The target is a thioredoxin fold domain-containing protein from Ilumatobacteraceae.

Target sequence (residues unprefixed): MNINTETREKRNLFARTRADAATTSPTVEPVIELDDDSFPTAITGCITIVDFWAPWCGPCKTLHPMFDKLADKHGTHPKLQFARVNVDTSPSAAEAFNIQSIPTLVVLNQSGQELDREVGLPGKRRLQRLARNARHTLSKGERQ

Starting antibody Fv (heavy chain H: and light chain L:, each numbered sequentially): VH: EVQLQESGTELVKPGASVKISCKASGYTSTRATMHWVKQRPEQGLEWIGYIYLGTGLTKYNEKFKVKATLTADQSSSTAYMQLNSLTSEDSAVYFCKRRDLSEENTEYWGQGTTLTVSS VL: DIELTQSPSSLSASLGGKVTITCKASQDVFSGLGWYQHKPGKGPRLLIHYTSELEPGIPSRFRGSGSGRDYSFSISNLEGGDIATYYCLQIMFSYTFGGGTKLEIK

A model of the two together, with the target as the first chain:
């Protein structure tokens, strides 16, 4: 576990429906479901790790519980969020990020620019690294 | 290699409807959006909408939401756009565009269909 | 709806020169902006996807850049074949074309 970023954390509370998932409420979803209408607004102001998937994709279904666990572990950070986009219902988002195969994970900075991506089913270590790197980027941005 | 062939030039009267087609030849998959774009010389290019071939999901530019209806027939590899209640403002060149979501060289355009609405 | 303000609306330049076209969005479009070339009698041609990604077969003398609301497109070493109208297109909030830039080369 990387603990160093937690002690220096400067929280920016978002008044968003997705931010409500990080409250003490037991009913919240750790991964936000996005579509072409909600995607552009949702990715502003947070680093977002996005799981691009489809219902027909076997490896995507394998990834879902791993991604959910990652979101549970890191989802309390006010500027880090986890999202899922179904490419069959959100073809515009798939086009914007040139999603040519699924699953694909894309890490977006607070301005929506791509920081990293993983094509195909990642291992647990790679997933954890994506989240750790995102938190590190947030710590650097807070010092600047 | 995918090629898109649009239906030919149309001359129609005000108040009528027209249905423009865009037929794909070559390899075609359902993981693609079929878009329609309006071109008038003084107005440039305007996006009308798309249909996603995988599910039939449509999305429209609000300006065209009542004017246009997008459909597709996968068995014939053909997308359609119906334009209703035609006026002279609908006289334009209409392009279809295919955006494949999977491969390089993923965007293909039709040759354009010229629609003239005249009384 | 997103508006794209494309500048200039027309320009003239010399063979071998360089031109720059800008596109300003009414709100952040998160790099979801591409550049098209349109010549009379042909369908538009995608040159650049996602701000700076050259499409296959497009020479590197075409370049794109920008972020947020502000995007630029340039053509270096201008050739006669570059005579066209150029459009930006944003794809994050539905789809919106810029007003176009007519390039002439003298």
């Amino acid at each position: 576990m990387n603990i160093n970023t937690e002690t220096r954390e400067k929280r920016n509370l978002f008044a968003r429906t997705r931010a409500d998932a990080a409250t003490t409420s037991p009913t919240v979803e750790p991964v936000i479901e996005l579509d072409d209408d909600s995607f552009p607004t949702a990715i502003t102001g947070c680093i977002t790790i996005v799981d691009f998937w489809a219902p027909w994709c076997g490896p995507c279904k394998t990834l879902h519980p791993m991604f959910d666990k990652l979101a549970d572990k890191h989802g309390t950070h006010p500027k880090l969020q986890f999202a899922r986009v179904n490419v069959d219902t959100s073809p515009s988002a798939a086009e914007a990020f040139n999603i040519q195969s699924i699953p694909t994970l894309v890490v977006l900075n607070q301005s929506g620019q791509e920081l990293d991506r993983e094509v195909g089913l990642p291992g647990k270590r790679r997933l954890q690294r994506l989240a750790r790197n995102a938190r590190h980027t947030l710590s650097k941005g807070e010092r600047q | 290699e995918v090629q898109l062939q649009e239906s030919g030039t149309e001359l129609v009267k005000p108040g009528a409807s027209v249905k423009i087609s865009c037929k794909a030849s070559g390899y075609t998959s359902t993981r693609a959006t079929m878009h329609w774009v309006k071109q008038r010389p003084e107005q440039g290019l305007e996006w009308i909408g798309y249909i996603y071939l995988g599910t039939g999901l449509t999305k429209y530019n609000e300006k065209f939401k009542v004017k246009a209806t997008l459909t597709a027939d996968q068995s014939s590899s053909t997308a359609y756009m119906q334009l209703n209640s035609l006026t002279s403002e609908d006289s334009a060149v209409y392009f279809c565009k295919r955006r494949d979501l999977s491969e390089e060289n993923t965007e293909y355009w039709g040759q354009g269909t010229t629609l003239t609405v005249s009384s | 709806d997103i508006e794209l303000t494309q500048s200039p609306s027309s320009l003239s330049a010399s063979l071998g020169g360089k031109v720059t076209i800008t596109c300003k969005a009414s709100q952040d479009v998160f790099s979801g902006l591409g550049w098209y070339q349109h010549k009379p009698g042909k369908g538009p041609r995608l040159l650049i996807h996602y701000t700076s990604e050259l499409e296959p077969g497009i020479p590197s003398r075409f370049r794109g850049s920008g972020s947020g609301r502000d995007y630029s497109f340039s053509i270096s070493n201008l050739e006669g074949g570059d005579i066209a109208t150029y459009y930006c297109l944003q794809i994050m909030f539905s789809y919106t074309f810029g007003g176009g830039t007519k390039l002439e080369i003298k």

Every structure and binding outcome here is a computational prediction, not an assay result.

## Arginine in CDR-H3

What does H:R99N do to the starting design? Predicted binding is much weaker. The arginine lies against E95 on a target helix, while the mutant has no reliable pose. Asparagine may lack the reach or charge to suit that glutamate. The starting design remains the template, the best so far.

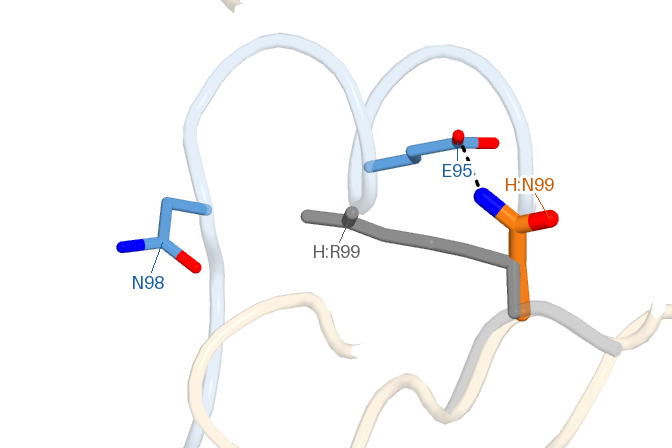
H:R99N near E95 and N98, with the old side chain gray, the new one orange and target residues blue. These views use one predicted model apiece and draw its polar contacts as dashes; the description keeps to bonds found in a majority of the models.

## CDR-H3 and CDR-L3

How does H:K97Y + L:M92S fare? Predicted affinity increases greatly, and this mutant becomes the template. The lysine only grazed E95, and the tyrosine makes no consistent contact. L:M92 packed against F39 and F97, whereas the small serine just brushes A96.

Elsewhere, H:T33 and H:H35 gain hydrogen bonds to E95, and H:E107 no longer sits close to that like charge, though L:Y95 loses its bond to S92. A better environment for E95 may explain the gain, but neither change can be credited alone.

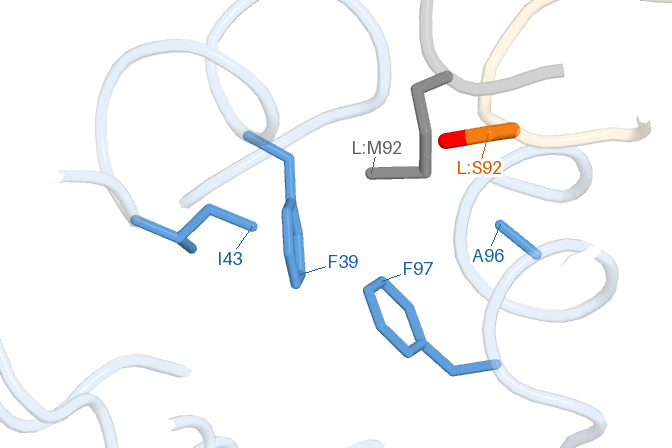
L:M92S with the target's F39, I43, A96 and F97.

## CDR-H2 and CDR-H3

What comes of H:Y50Q + H:E104L? The pair is predicted to weaken binding, so the template stays. H:Y50 packs against P91 and hydrogen-bonds to S92, and glutamine scarcely reaches either. The backbone hydrogen bond from H:E104 to Q100 also goes. Losing a ring that rests on proline while offering a hydroxyl to serine is a plausible cost, although either change could be responsible.

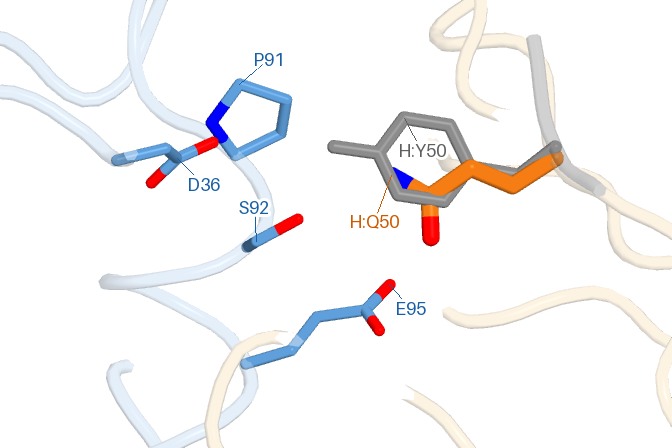
H:Y50Q with the target's D36, P91, S92 and E95.

## Glycine in CDR-H2

What happens with H:G54R? It is predicted to strengthen binding, and it joins the template. Glycine made no lasting contact, but arginine lies against W56 and forms a salt bridge with D88, both in target loops. A long, positive side chain seems well matched to an aromatic ring beside an acid. H:E103 also gains a backbone hydrogen bond with Q100, while H:T55 loses one to D88.

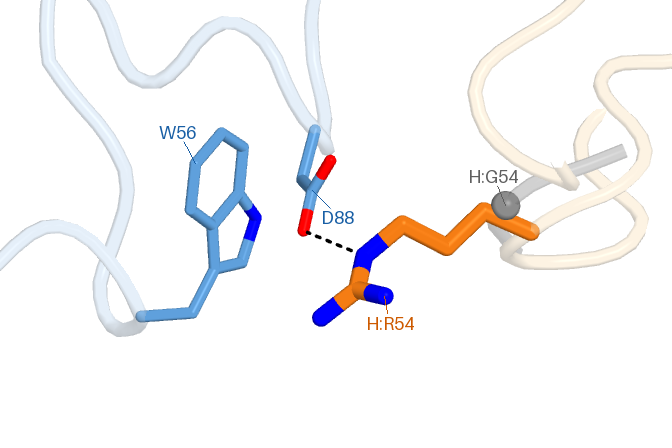
H:G54R with the target's W56 and D88.

## The two CDR1 loops

Where does H:T33L + L:S31T lead? Predicted binding is stronger, and both changes are carried forward. In the template, H:T33 only skims P91 and E95, while leucine packs against both, probably using the proline ring and the glutamate's carbon stem as a nonpolar surface. Neither residue at L:31 holds a steady contact. That makes leucine the likelier cause, though it is not tested alone.

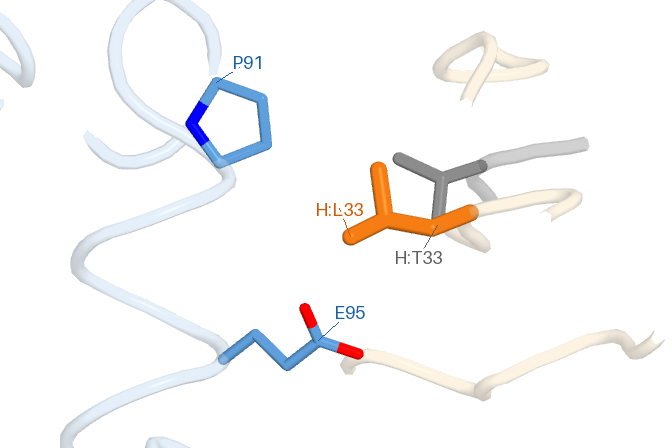
H:T33L with the target's P91 and E95.

## Leucine in CDR-H3

How does the interface respond to H:L101V? Predicted affinity decreases, and the leucine stays. It packs against E95, whereas valine merely grazes Q100. H:R99 also loses its contact with E95, and H:E103 its contact with S101. Both side chains are hydrophobic, so valine's shorter reach and earlier branching probably matter.

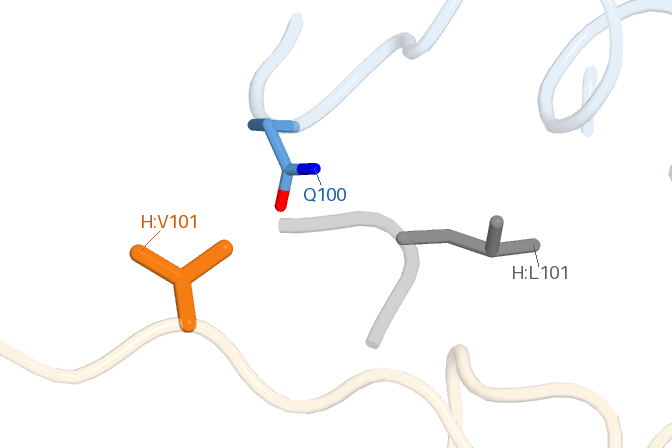
H:L101V near Q100, with the old binder laid onto the new pose.

## CDR-H2 and CDR-L1

What is the effect of H:R54N + L:F30I? The pair is predicted to be harmless but no help, so the template is unchanged. Asparagine gives up the W56 packing and the D88 salt bridge. Isoleucine keeps the phenylalanine's contacts with F97 and G112 but loses P40, I43 and S111. These losses don't explain the even result, which suggests that neither original side chain is indispensable.

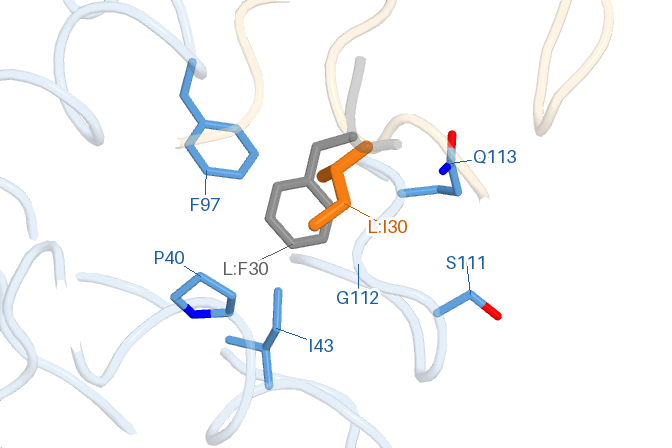
L:F30I with the target's P40, I43, F97, S111, G112 and Q113.

## Light-chain tyrosines

What does L:Y50H + L:Y95W bring? It is predicted to be harmful, and both tyrosines stay. L:Y50 packs against N98, which the smaller histidine hardly touches. Tryptophan keeps the hydrogen bond from L:95 to E95 but loses the packing. H:R99 gains a salt bridge with E95 and a hydrogen bond to N98, yet these apparently cannot make up for the looser fit of one or both rings.

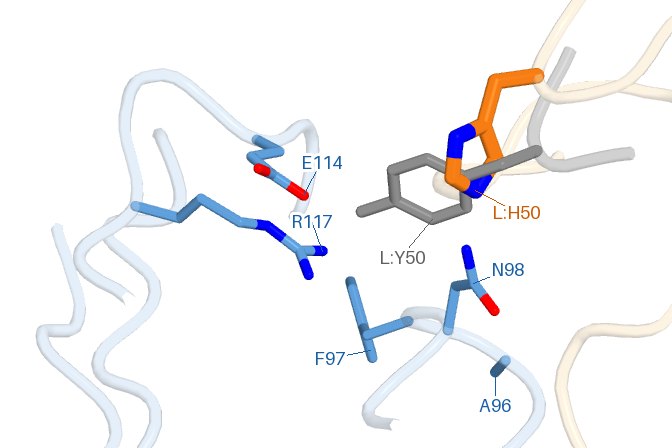
L:Y50H with the target's A96, F97, N98, E114 and R117.

## Alanine and aspartate

What about H:R54A + L:T31D? Predicted affinity decreases sharply, and the mutant is set aside. No dependable pose emerges. Alanine cannot reproduce arginine's contacts with W56 and D88, and aspartate adds a negative charge where threonine had no steady contact. Since the mutant carrying H:R54N held level, the missing salt bridge is probably not the whole explanation.

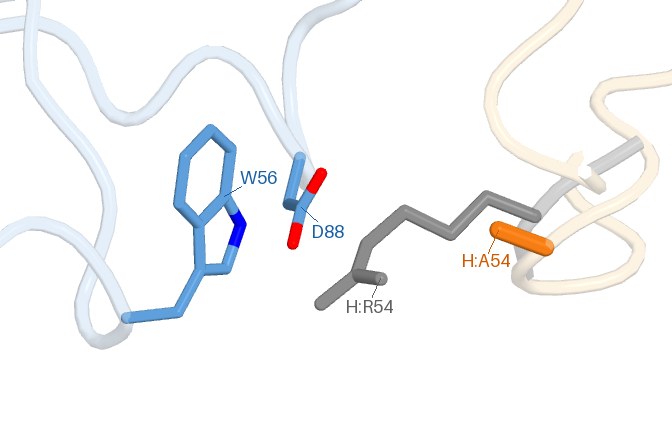
H:R54A near W56 and D88, with the mutant laid onto the template's pose.

## CDR-L1 and CDR-L3

How does L:V29G + L:Y95L compare? Predicted binding is far weaker, so the template stands. Leucine loses the tyrosine's hydrogen bond and packing with E95. L:V29 had no steady contact, and glycine, which may loosen the loop, only brushes Q113. The pose shifts, and H:E103 and H:N105 let go of the target loop at Q100 and S101. Either change could drive this.

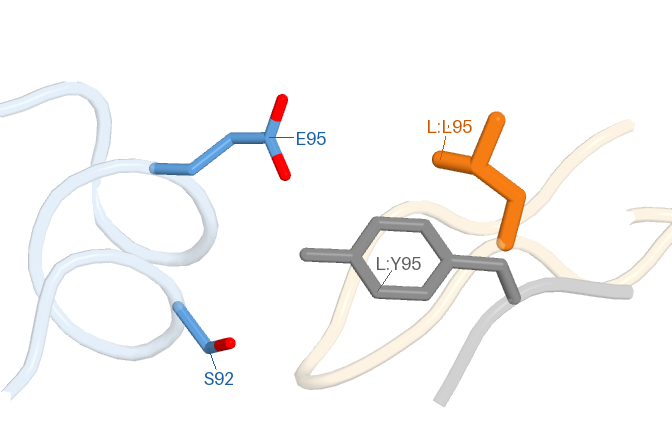
L:Y95L with the target's S92 and E95.

## A charge in CDR-H1

What follows from H:L33R? It is predicted to weaken binding greatly, and leucine is kept. Arginine still packs against P91 and E95, adding a hydrogen bond to the P91 backbone and a salt bridge with E95. However, H:H35, H:R99 and H:L101 all lose their contacts with E95. The new salt bridge seems to displace an arrangement worth more than itself.

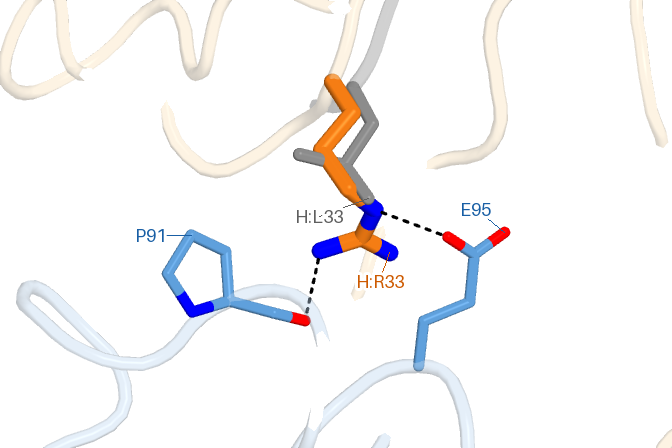
H:L33R with the target's P91 and E95.

## A charge reversal in CDR-H2

What does H:K59E do? Predicted affinity decreases steeply, and the lysine stays. It barely reaches S92, but glutamate puts a negative charge close to D36. The pose shifts, parting H:L33 and H:H35 from E95 and breaking the bond between H:Y50 and S92. Repulsion is the likely cause, so even a residue with little contact can matter through its charge.

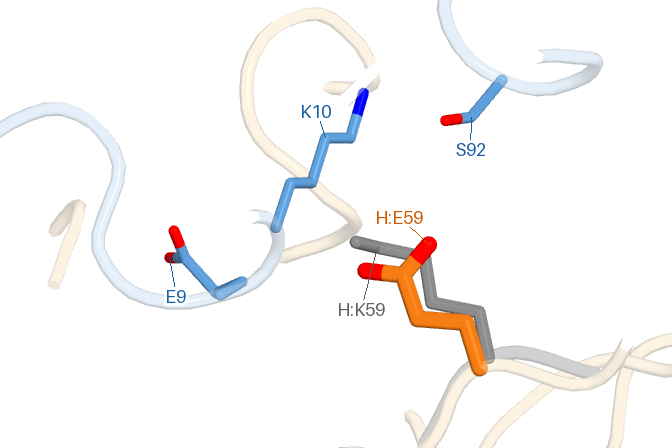
H:K59E with the target's E9, K10 and S92, the old binder laid onto the new pose.

## The two CDR3 loops

How does H:N105D + L:Y95L turn out? The pair is predicted to be very harmful and is dropped. In the template, H:N105 rests on Q100 and L:Y95 bonds to E95, but the mutant settles into no credible pose. Removing the tyrosine's hydroxyl and adding an acid near an already acidic surface may both contribute.

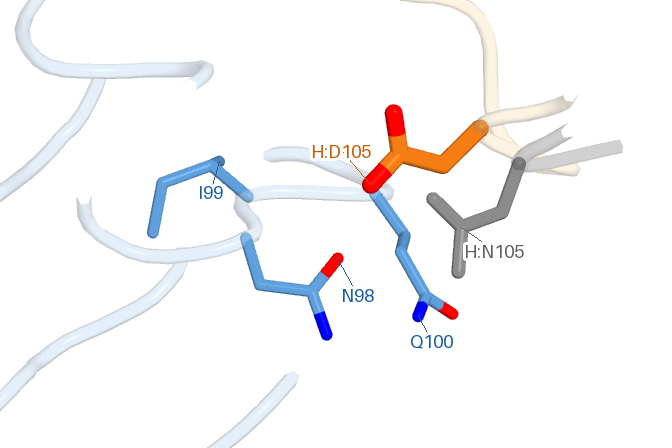
H:N105D near N98, I99 and Q100, with the mutant laid onto the template's pose.

## Serine and leucine

What is the result of H:R54S + L:Y95L? Predicted binding is much weaker, leaving the template in place. Serine loses W56 and D88, leucine loses E95, and the CDR-H3 contacts with Q100 and S101 disappear. Every mutant containing L:Y95L does badly, which points to the tyrosine, although that change never appears alone.

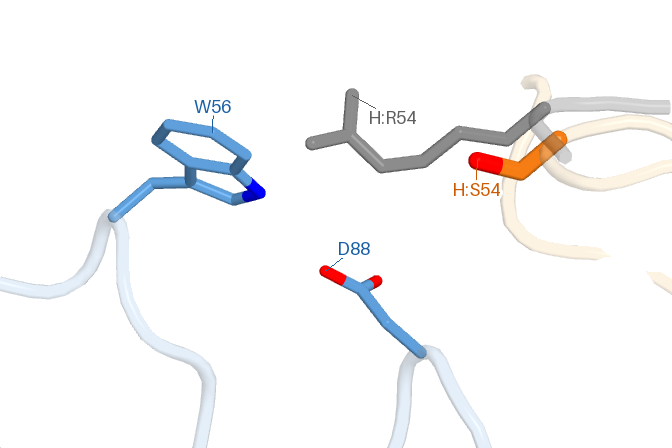
H:R54S with the target's W56 and D88.

## Serine in CDR-H3

What does H:S102N change? It is predicted to be neutral and is not adopted. Both small polar side chains just skim Q100. H:L101 gains a contact with P91, with no evident benefit.

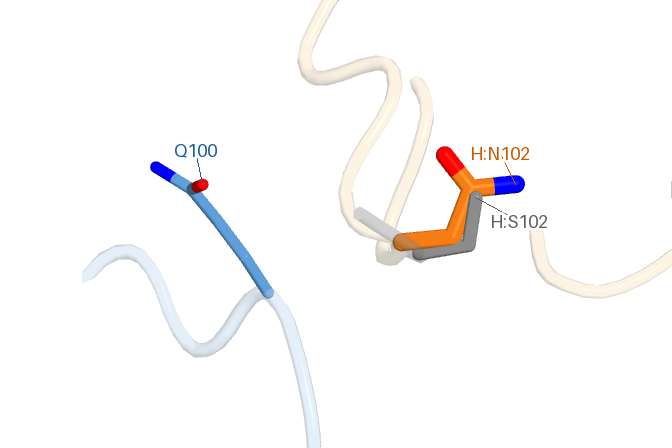
H:S102N with the target's Q100.

## The resulting design

The best design overall carries H:T33L + H:G54R + H:K97Y + L:S31T + L:M92S. Its predicted binding is far stronger than the starting design's, and its interface is modelled with confidence.

Final sequence: VH: EVQLQESGTELVKPGASVKISCKASGYTSTRALMHWVKQRPEQGLEWIGYIYLRTGLTKYNEKFKVKATLTADQSSSTAYMQLNSLTSEDSAVYFCYRRDLSEENTEYWGQGTTLTVSS VL: DIELTQSPSSLSASLGGKVTITCKASQDVFTGLGWYQHKPGKGPRLLIHYTSELEPGIPSRFRGSGSGRDYSFSISNLEGGDIATYYCLQISFSYTFGGGTKLEIK

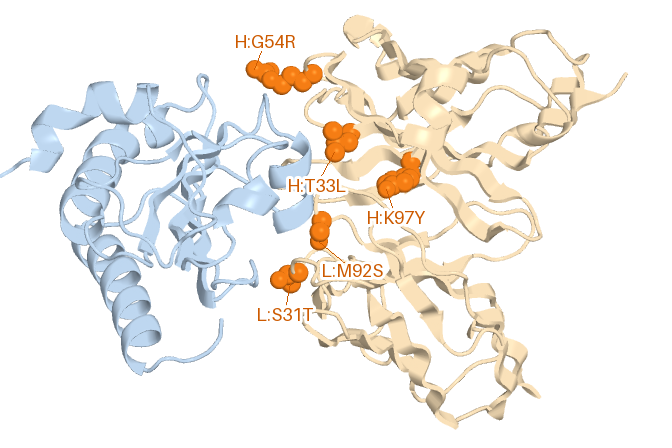
The whole final complex, with the target pale blue, the binder pale orange and side chains that differ from the start as orange spheres.

## What this target wants

The predictions favor a binder built around the helix running from P91 to F97, especially E95. That glutamate takes hydrogen bonds from H:H35 and L:Y95, and packing from H:L33, H:R99, H:L101 and L:I91. Single changes support keeping long side chains at H:99 and H:101, and leucine over arginine at H:33. Tyrosine looks preferable at L:95, H:50 and L:50, though that evidence comes from paired changes.

Around this center, H:Y52 bonds to D88 and packs against P91. Arginine beats glycine at H:54, beside W56 and D88, without appearing essential. L:F93 and L:F30 cover the hydrophobic patch around P40 and F97, where L:30 seems to tolerate isoleucine. H:E103 and H:N105 hold the Q100 loop.

The predictions argue against an acid near D36, against shortening the side chains around E95, and against adding a salt bridge that costs E95 its existing partners.